# Mutating an antibody Fv against the copper chaperone CopZ

The target was CopZ from the Terrabacteria group: MANKTITLDVTGMSCDGCVKAVRAALTGVEGVSEADVNLESHTAVVTYDDSTATVETMIAEVEDFGYGAARQN

The starting antibody Fv was: VH: QVQLVQSGAEVKETGESLNISCKVSGNKSTTGAVSWVRQMPGNGLEWMGRIHIKFSFSNYRPSFQGHVTISADKSTSTAYLQWRSLKASDTAMYYCARRIKVRTSGTYILAGLAIWGQGTMVTVSS VL: EIVMTQSPLTLPVTPGAPASISCRSSQSLLDLYGKNKLDWYLQKPGQSPQLLIYLASKRASGVPDRFSGSGSGTDFTLKISRVEAEDVGVYYCMQGFGDFDFGQGTRLEIK

Computed backbone of the complex, before any changes:
Amino acid sequence: MANKTITLDVTGMSCDGCVKAVRAALTGVEGVSEADVNLESHTAVVTYDDSTATVETMIAEVEDFGYGAARQN
Amino acid sequence: QVQLVQSGAEVKETGESLNISCKVSGNKSTTGAVSWVRQMPGNGLEWMGRIHIKFSFSNYRPSFQGHVTISADKSTSTAYLQWRSLKASDTAMYYCARRIKVRTSGTYILAGLAIWGQGTMVTVSS
Amino acid sequence: EIVMTQSPLTLPVTPGAPASISCRSSQSLLDLYGKNKLDWYLQKPGQSPQLLIYLASKRASGVPDRFSGSGSGTDFTLKISRVEAEDVGVYYCMQGFGDFDFGQGTRLEIK
Repeated sequence: MANKTITLDVTGMSCDGCVKAVRAALTGVEGVSEADVNLESHTAVVTYDDSTATVETMIAEVEDFGYGAARQN
Repeated sequence: QVQLVQSGAEVKETGESLNISCKVSGNKSTTGAVSWVRQMPGNGLEWMGRIHIKFSFSNYRPSFQGHVTISADKSTSTAYLQWRSLKASDTAMYYCARRIKVRTSGTYILAGLAIWGQGTMVTVSS
Repeated sequence: EIVMTQSPLTLPVTPGAPASISCRSSQSLLDLYGKNKLDWYLQKPGQSPQLLIYLASKRASGVPDRFSGSGSGTDFTLKISRVEAEDVGVYYCMQGFGDFDFGQGTRLEIK
């Protein structure tokens, strides 16, 4: 279904629990199929269907979990 | 459609524990965060923290970390604000609130806190 | 923490007159998508807060068009074109990034 990939810079992650929270925020967005969250690089690689999900919505959900997010490019 | 209904007013003494609740009802009752907001007598609004009921992830304003516990029960779609030992300075009105989603063309943005509970007055006497 | 400073703190207004409330943030509230994450709330006497304006300028559902928001970055304004008795209460701005911060409030009074 989804065949788009984007990398987000994620701020505020300091532990494995934070990774789980950010993954939950991103995969909770309708149209997101996968979120590969990396604590060491402070990034999330998100696979999604761009007819259903937007990067703005992904960022909003990550922010609603208390973290920061921005599109890397 | 989404409503937040809070537990009733509380009159307590210092040192007692307390658990107040905020029940989320309506469709999508488990999606999104529920925030707790304090209003001390005669004062403004202070955001305390939030919880995502579906995932049981909470985070706190640093000044409230360790002083209260925010938890949830997914099966009842209820968020809780808990004290282990109340202080007189905990006397306040407590609101729960959540953001509203504004839909556009099959997507959405998160808007402000459009849905508020009725408030729970907590009075702590020494 | 973003410090939100409102002025005036008390605003007496004659019914039918315009009113203007200022909110200044210690950091820019402009996100990378050009949206200002600034909300305005009204708390009427004895009531829960209600959302008036989100994203600096967008009216919430059911809010009369006499309420308008403007501003960008660090400086924001809420305007009421013609104050009515039902507009009495305390107005708060709030920054909408993560750990929400409220301004100290502006009490609107009818004189």

Residues are numbered sequentially along each chain; those marked VH or VL belong to the antibody, and the rest to CopZ. All structures and outcomes here are a model's predictions, unconfirmed by experiment.

The site centred on an acidic CopZ helix carrying E56, E61, E63, D64 and F65. VH F55 and F57 rested on a neighbouring helix, at K20, A21 and A24, while VL L32 reached A70 on a strand. The starting Fv served as the initial running best.

## VH R50->G/F57->H/G106->E

Under VH R50->G/F57->H/G106->E, interaction with CopZ was predicted to be strongly disfavoured. VH F57 had packed against K20, A21 and F65, while VH R50 grazed E63 through G66 and VH G106 grazed T52. The mutant had no reliable pose, but losing a positive charge and adding a negative one plausibly suited this acidic surface poorly.

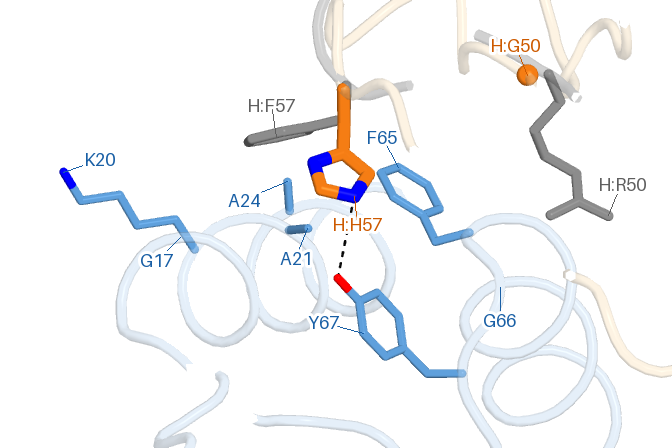
VH F57->H and R50->G near K20, A21 and F65, with old side chains gray, new ones orange and target residues blue. Throughout, dashed lines are the polar contacts of just the one model drawn; the text goes by what most predictions agree on, which may be fewer bonds.

## VH L110->K and VL K35->N

It seemed from the model that VH L110->K with VL K35->N bound far less strongly than the running best. VH L110 had lain against A60, E61 and D64, and VL K35 had formed a salt bridge with E56. No trustworthy complex emerged, perhaps because hydrophobic packing and a charge pair were disturbed together.

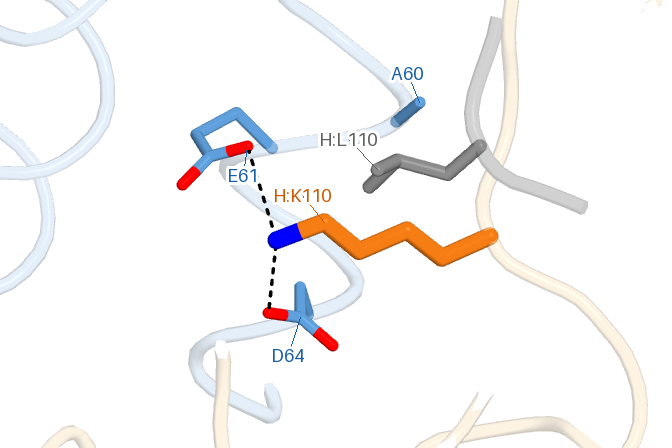
VH L110->K beside A60, E61 and D64.

## VH R50->G and VL Y33->E/K35->Q

With VH R50->G and VL Y33->E/K35->Q, the Fv was expected to bind less avidly. Its placement was uncertain. Two positive charges were gone, including the partner of E56, and glutamate replaced a ring that had packed on E56 and I59, probably inviting repulsion.

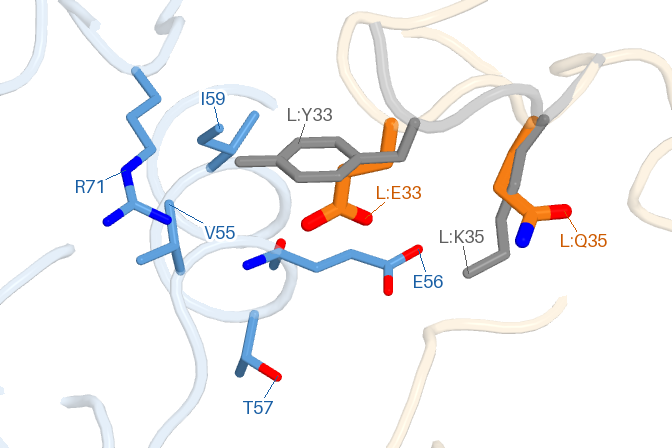
VL Y33->E/K35->Q laid onto the earlier pose, near E56 and I59.

## VH F57->T and VL Y33->I/K37->A

The VH F57->T and VL Y33->I/K37->A mutant was modelled as a far worse binder than the running best. It gave up two packing rings and the salt bridge from VL K37 to E63. Without a dependable pose, these losses could not be weighed separately.

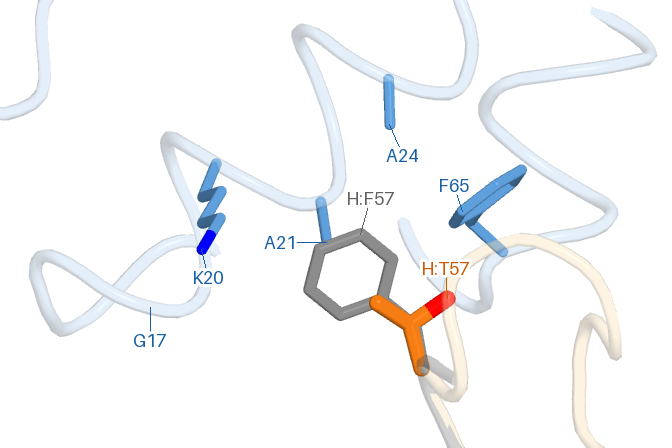
VH F57->T laid onto the earlier pose, near K20, A21 and F65.

## VH N59->K/I109->L and VL Y33->F

Checked in silico, VH N59->K/I109->L with VL Y33->F looked like a wash. The pose shifted, and the ring at VL 33 moved from E56 and I59 to G68, A69 and A70. VH 59 lost its hydrogen bond to the F65 backbone, and VH 109 left E56. New backbone bonds from VH R50 to F65 and VH R99 to E63 may have compensated.

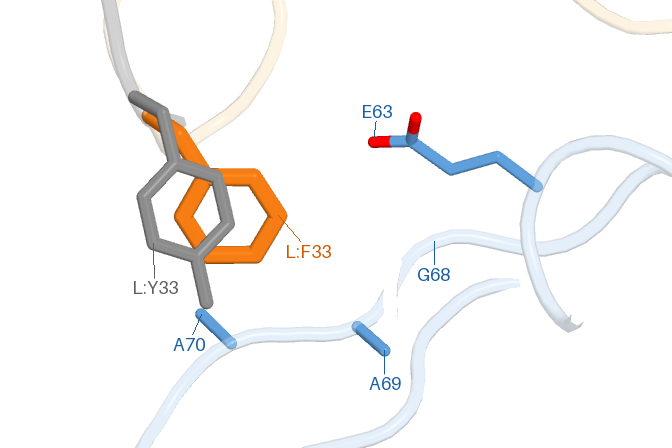
VL Y33->F near G68, A69 and A70, with the old binder laid onto the new pose.

## VH A33->N/Y108->P

Predicted binding strength for VH A33->N/Y108->P was higher than for the running best. Alanine had only brushed D64, whereas asparagine packed against it and hydrogen-bonded to its side chain and backbone, as a small amide can. VH P108 packed on E56 and T57, giving up the tyrosine's bonds to T57 and E61, and VL K35 lost its salt bridge to E56. The grip on D64 may have outweighed those losses, though neither mutation was tested alone. Both were carried forward.

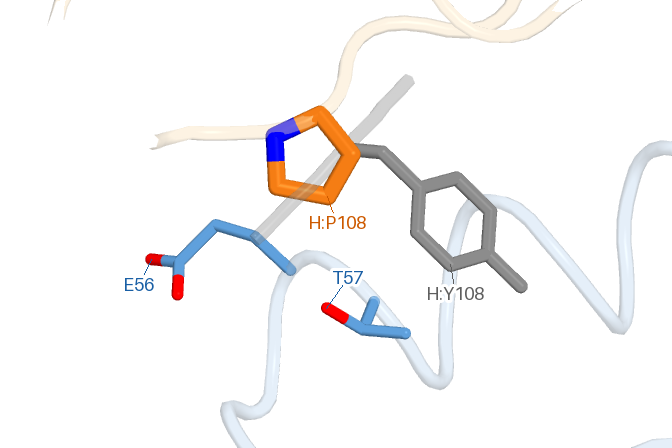
VH Y108->P near E56 and T57, with the old binder laid onto the new pose.

## VH R99->G/L110->Y

Under VH R99->G/L110->Y, the computed interaction was heavily disfavoured, and no convincing pose remained. VH R99 had lightly touched E63 and D64, and VH L110 had packed on both. Removing a positive charge while crowding these acids with a larger ring could explain the drop.

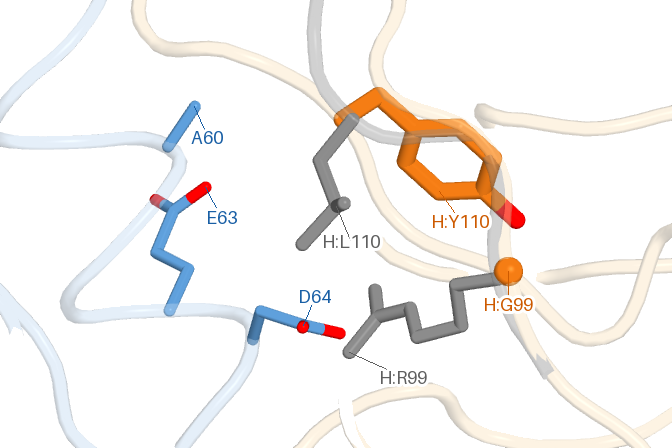
VH L110->Y/R99->G laid onto the earlier pose, near A60, E63 and D64.

## VH K54->R/S105->G and VL Y33->N

VH K54->R/S105->G with VL Y33->N seemed, by prediction, to bind much more strongly than the running best. VL Y33 had packed on I59 and A70 and bonded to the R71 backbone. The shorter asparagine stayed against A70 and bonded to the A69 backbone, a natural partner for an amide. VH R99 gained a bond to the E63 backbone. Neither mutated VH position held a steady contact before or after, although indirect effects remained possible. All three mutations were kept.

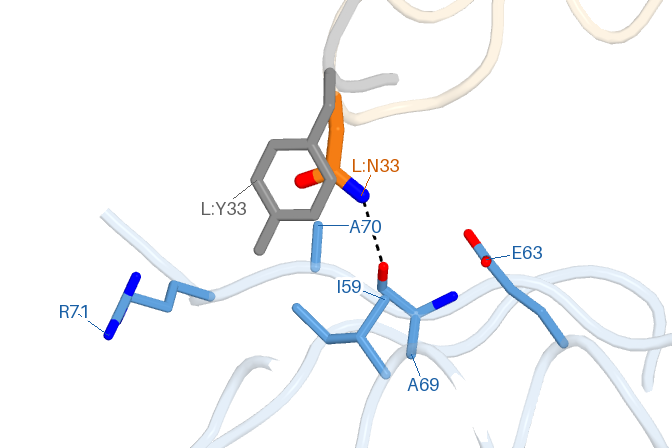
VL Y33->N among I59, A69, A70 and R71.

## VH R50->A/F57->M

With VH R50->A/F57->M, the modelled Fv bound far less avidly. Methionine preserved the packing on K20, A21 and A24, but alanine lost the arginine's contact with F65. VH N33 also lost hydrogen bonding and packing with D64, suggesting that the mutated residues had helped position it.

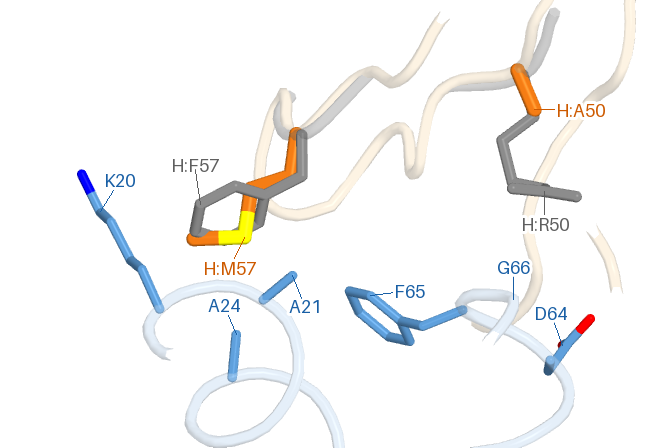
VH F57->M/R50->A near K20, A21, A24, D64 and F65.

## VH T31->K and VL A60->F

VH T31->K with VL A60->F was predicted to be about as good a binder as the running best. VH 31 only skimmed E61 with either side chain, and VL 60 had no lasting target contact. An extra positive charge at the rim apparently offered little, and neither mutation was retained.

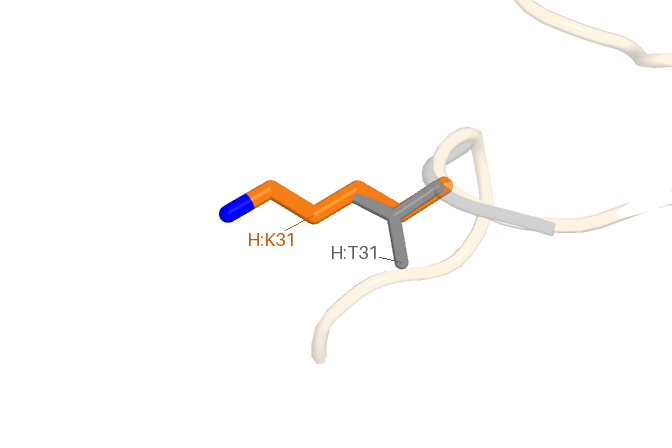
VH T31->K, with no target residue close enough to draw.

## VH N33->H/F57->I/L110->K

In silico, VH N33->H/F57->I/L110->K looked like a major downgrade. VH H33 kept some hydrogen bonding to D64, and VH K110 gained salt bridges to E61 and D64. VH I57 touched A21 and F65 but left K20 and A24, while VH K101 left A60. The contacts did not fully explain so large a fall, but extra salt bridges were evidently no guarantee of improvement.

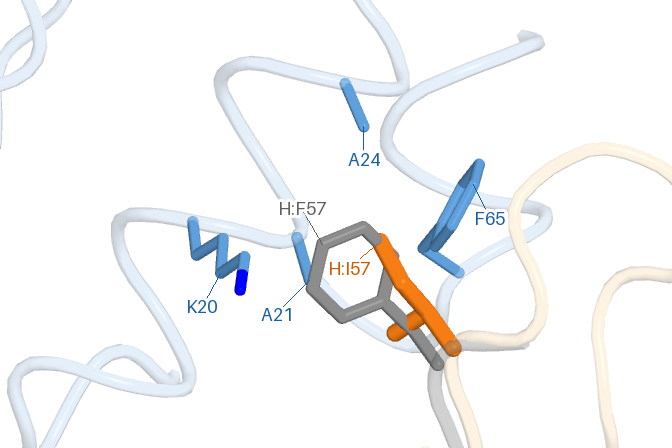
VH F57->I near K20, A21, A24 and F65.

## VH N33->P/F57->I/K101->I

Computed binding strength for VH N33->P/F57->I/K101->I was lower than for the running best. Proline, which has no hydrogen bond donor, merely packed on D64 and F65. VH I57 reached only A21, and VH I101 kept A60 but lost the salt bridge to E61. Each loss could have contributed.

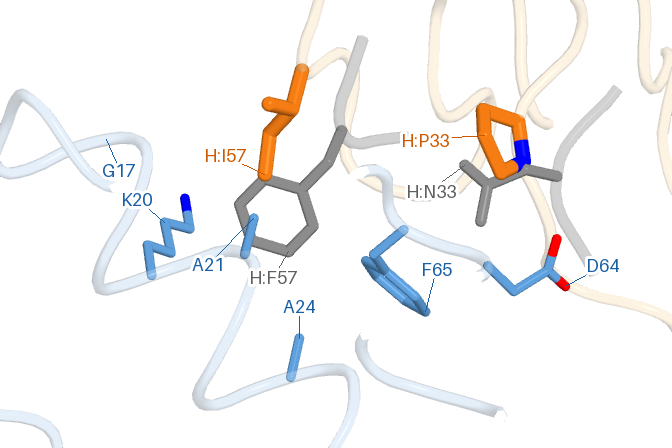
VH F57->I/N33->P near K20, A21, A24, D64 and F65.

## VH N33->L and VL N33->Y

Under VH N33->L with VL N33->Y, interaction was predicted to be sharply disfavoured. Leucine packed on D64 and F65 without hydrogen bonding, and VH R99 lost its bond to the E63 backbone. The restored VL tyrosine still bonded to A69, touched A70 and regained I59. Added packing apparently could not replace the polar contacts.

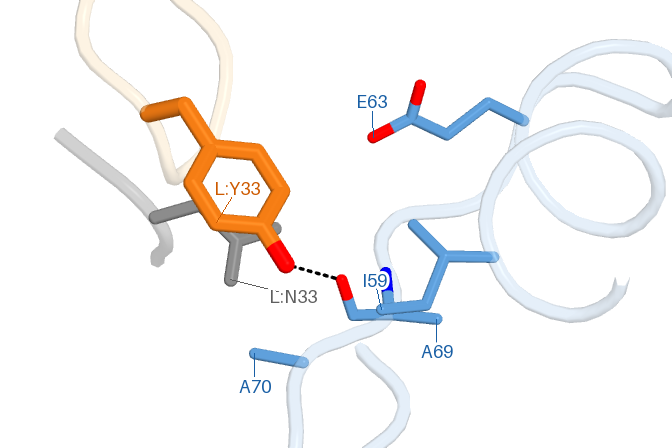
VL N33->Y near I59, E63, A69 and A70.

## VH N33->D/R99->F and VL N33->R

It seemed that VH N33->D/R99->F with VL N33->R bound far less strongly than the running best in the model. The pose shifted, and VH D33 and F99 lost steady contact with CopZ. Aspartate was probably repelled by D64, and phenylalanine could not supply arginine's hydrogen bond to E63. VL R33 traded A69 and A70 for a salt bridge with E63.

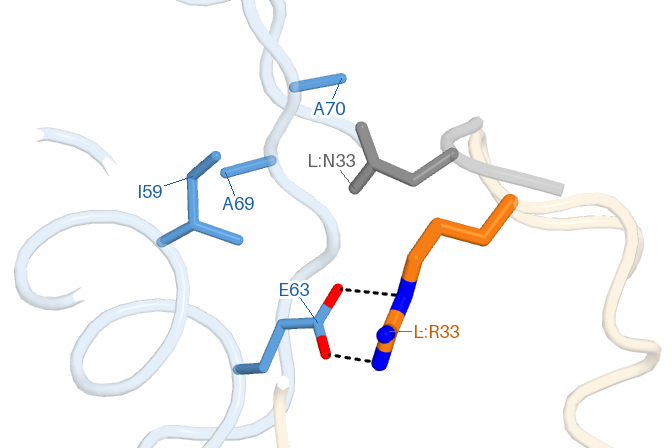
VL N33->R near E63, A69 and A70.

## VH N33->P/H52->S

With VH N33->P/H52->S, the Fv was expected to bind less avidly. Serine still touched F65, as histidine had, and VH N59 gained a hydrogen bond to Y67. Proline again packed on D64 and F65 without bonding to D64, the likeliest cost.

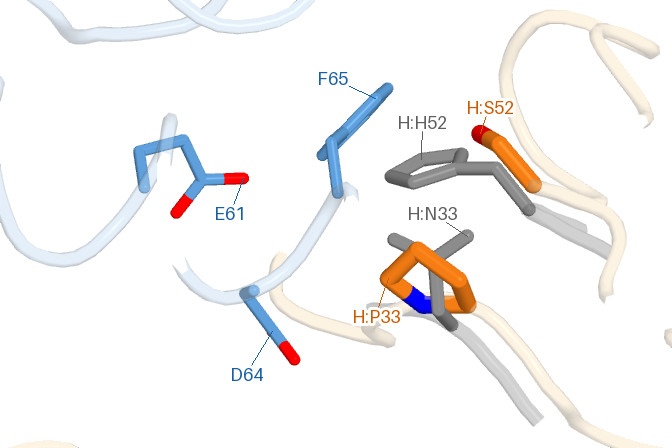
VH N33->P/H52->S near E61, D64 and F65.

## VH F55->I and VL D31->S

VH F55->I with VL D31->S was modelled as a worse binder than the running best. Serine removed a negative charge near E63, and isoleucine kept contact with A24 and F65. However, VH F57 slid from K20 and A24 towards G17, and VH R99 lost its E63 bond. That rearrangement may have outweighed any relief from repulsion.

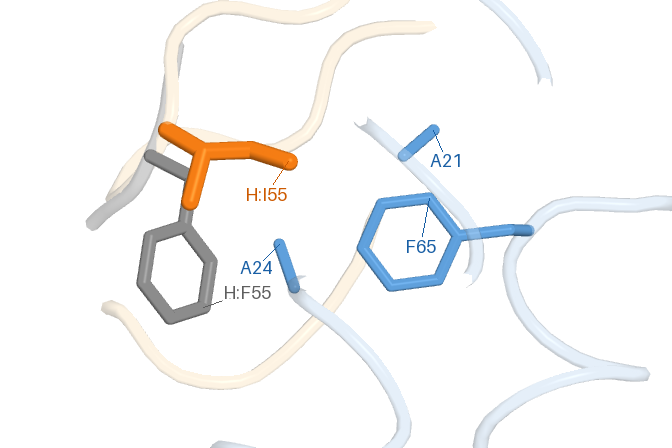
VH F55->I beside A21, A24 and F65.

## VH H52->F and VL D31->H

Checked in silico, VH H52->F with VL D31->H looked like a steep downgrade. VH H52 had packed on F65, and VL D31 had sat close to the like-charged E63. Bulkier rings might have crowded either spot, but no credible pose was available to show this.

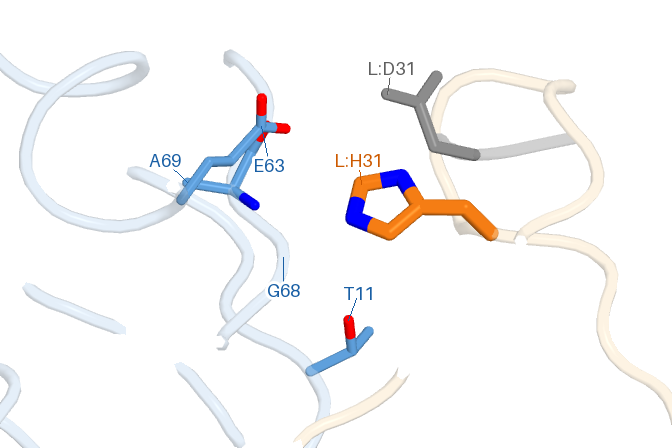
VL D31->H near T11, E63, G68 and A69.

## What CopZ wants from a binder

The best design combined VH A33->N/K54->R/S105->G/Y108->P with VL Y33->N. It had a confidently modelled interface and was predicted to bind far better than the starting Fv.

Its sequence was: VH: QVQLVQSGAEVKETGESLNISCKVSGNKSTTGNVSWVRQMPGNGLEWMGRIHIRFSFSNYRPSFQGHVTISADKSTSTAYLQWRSLKASDTAMYYCARRIKVRTGGTPILAGLAIWGQGTMVTVSS VL: EIVMTQSPLTLPVTPGAPASISCRSSQSLLDLNGKNKLDWYLQKPGQSPQLLIYLASKRASGVPDRFSGSGSGTDFTLKISRVEAEDVGVYYCMQGFGDFDFGQGTRLEIK

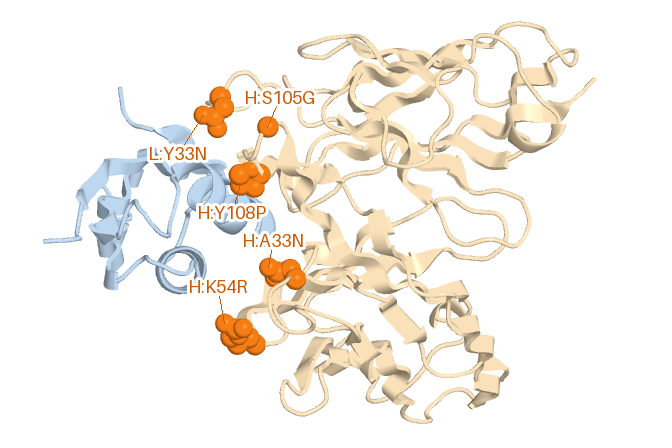
The final complex, with CopZ pale blue, the Fv pale orange and side chains that differ from the start as orange spheres.

The predictions favoured small, neutral amides at two anchors: VH N33 bonding to D64, and VL N33 bonding to the A69 backbone. They also favoured keeping aromatic VH F55 and F57 over the patch formed by K20, A21, A24 and F65, with VH R50 and H52 against F65. Along the acidic helix, the preferred design placed VH P108 on E56 and T57 and VH L110 on E63 and D64. Basic side chains completed the interface, with VH K101 meeting E61, and VH R99, VL K35 and VL K37 meeting E63.

The predictions argued against adding acids, removing those basic residues, replacing the VH rings, or trading the hydrogen bonds to D64 for packing alone. Extra positive charge did not reliably help. Because mutations always came in groups, these preferences for individual positions remain inferences.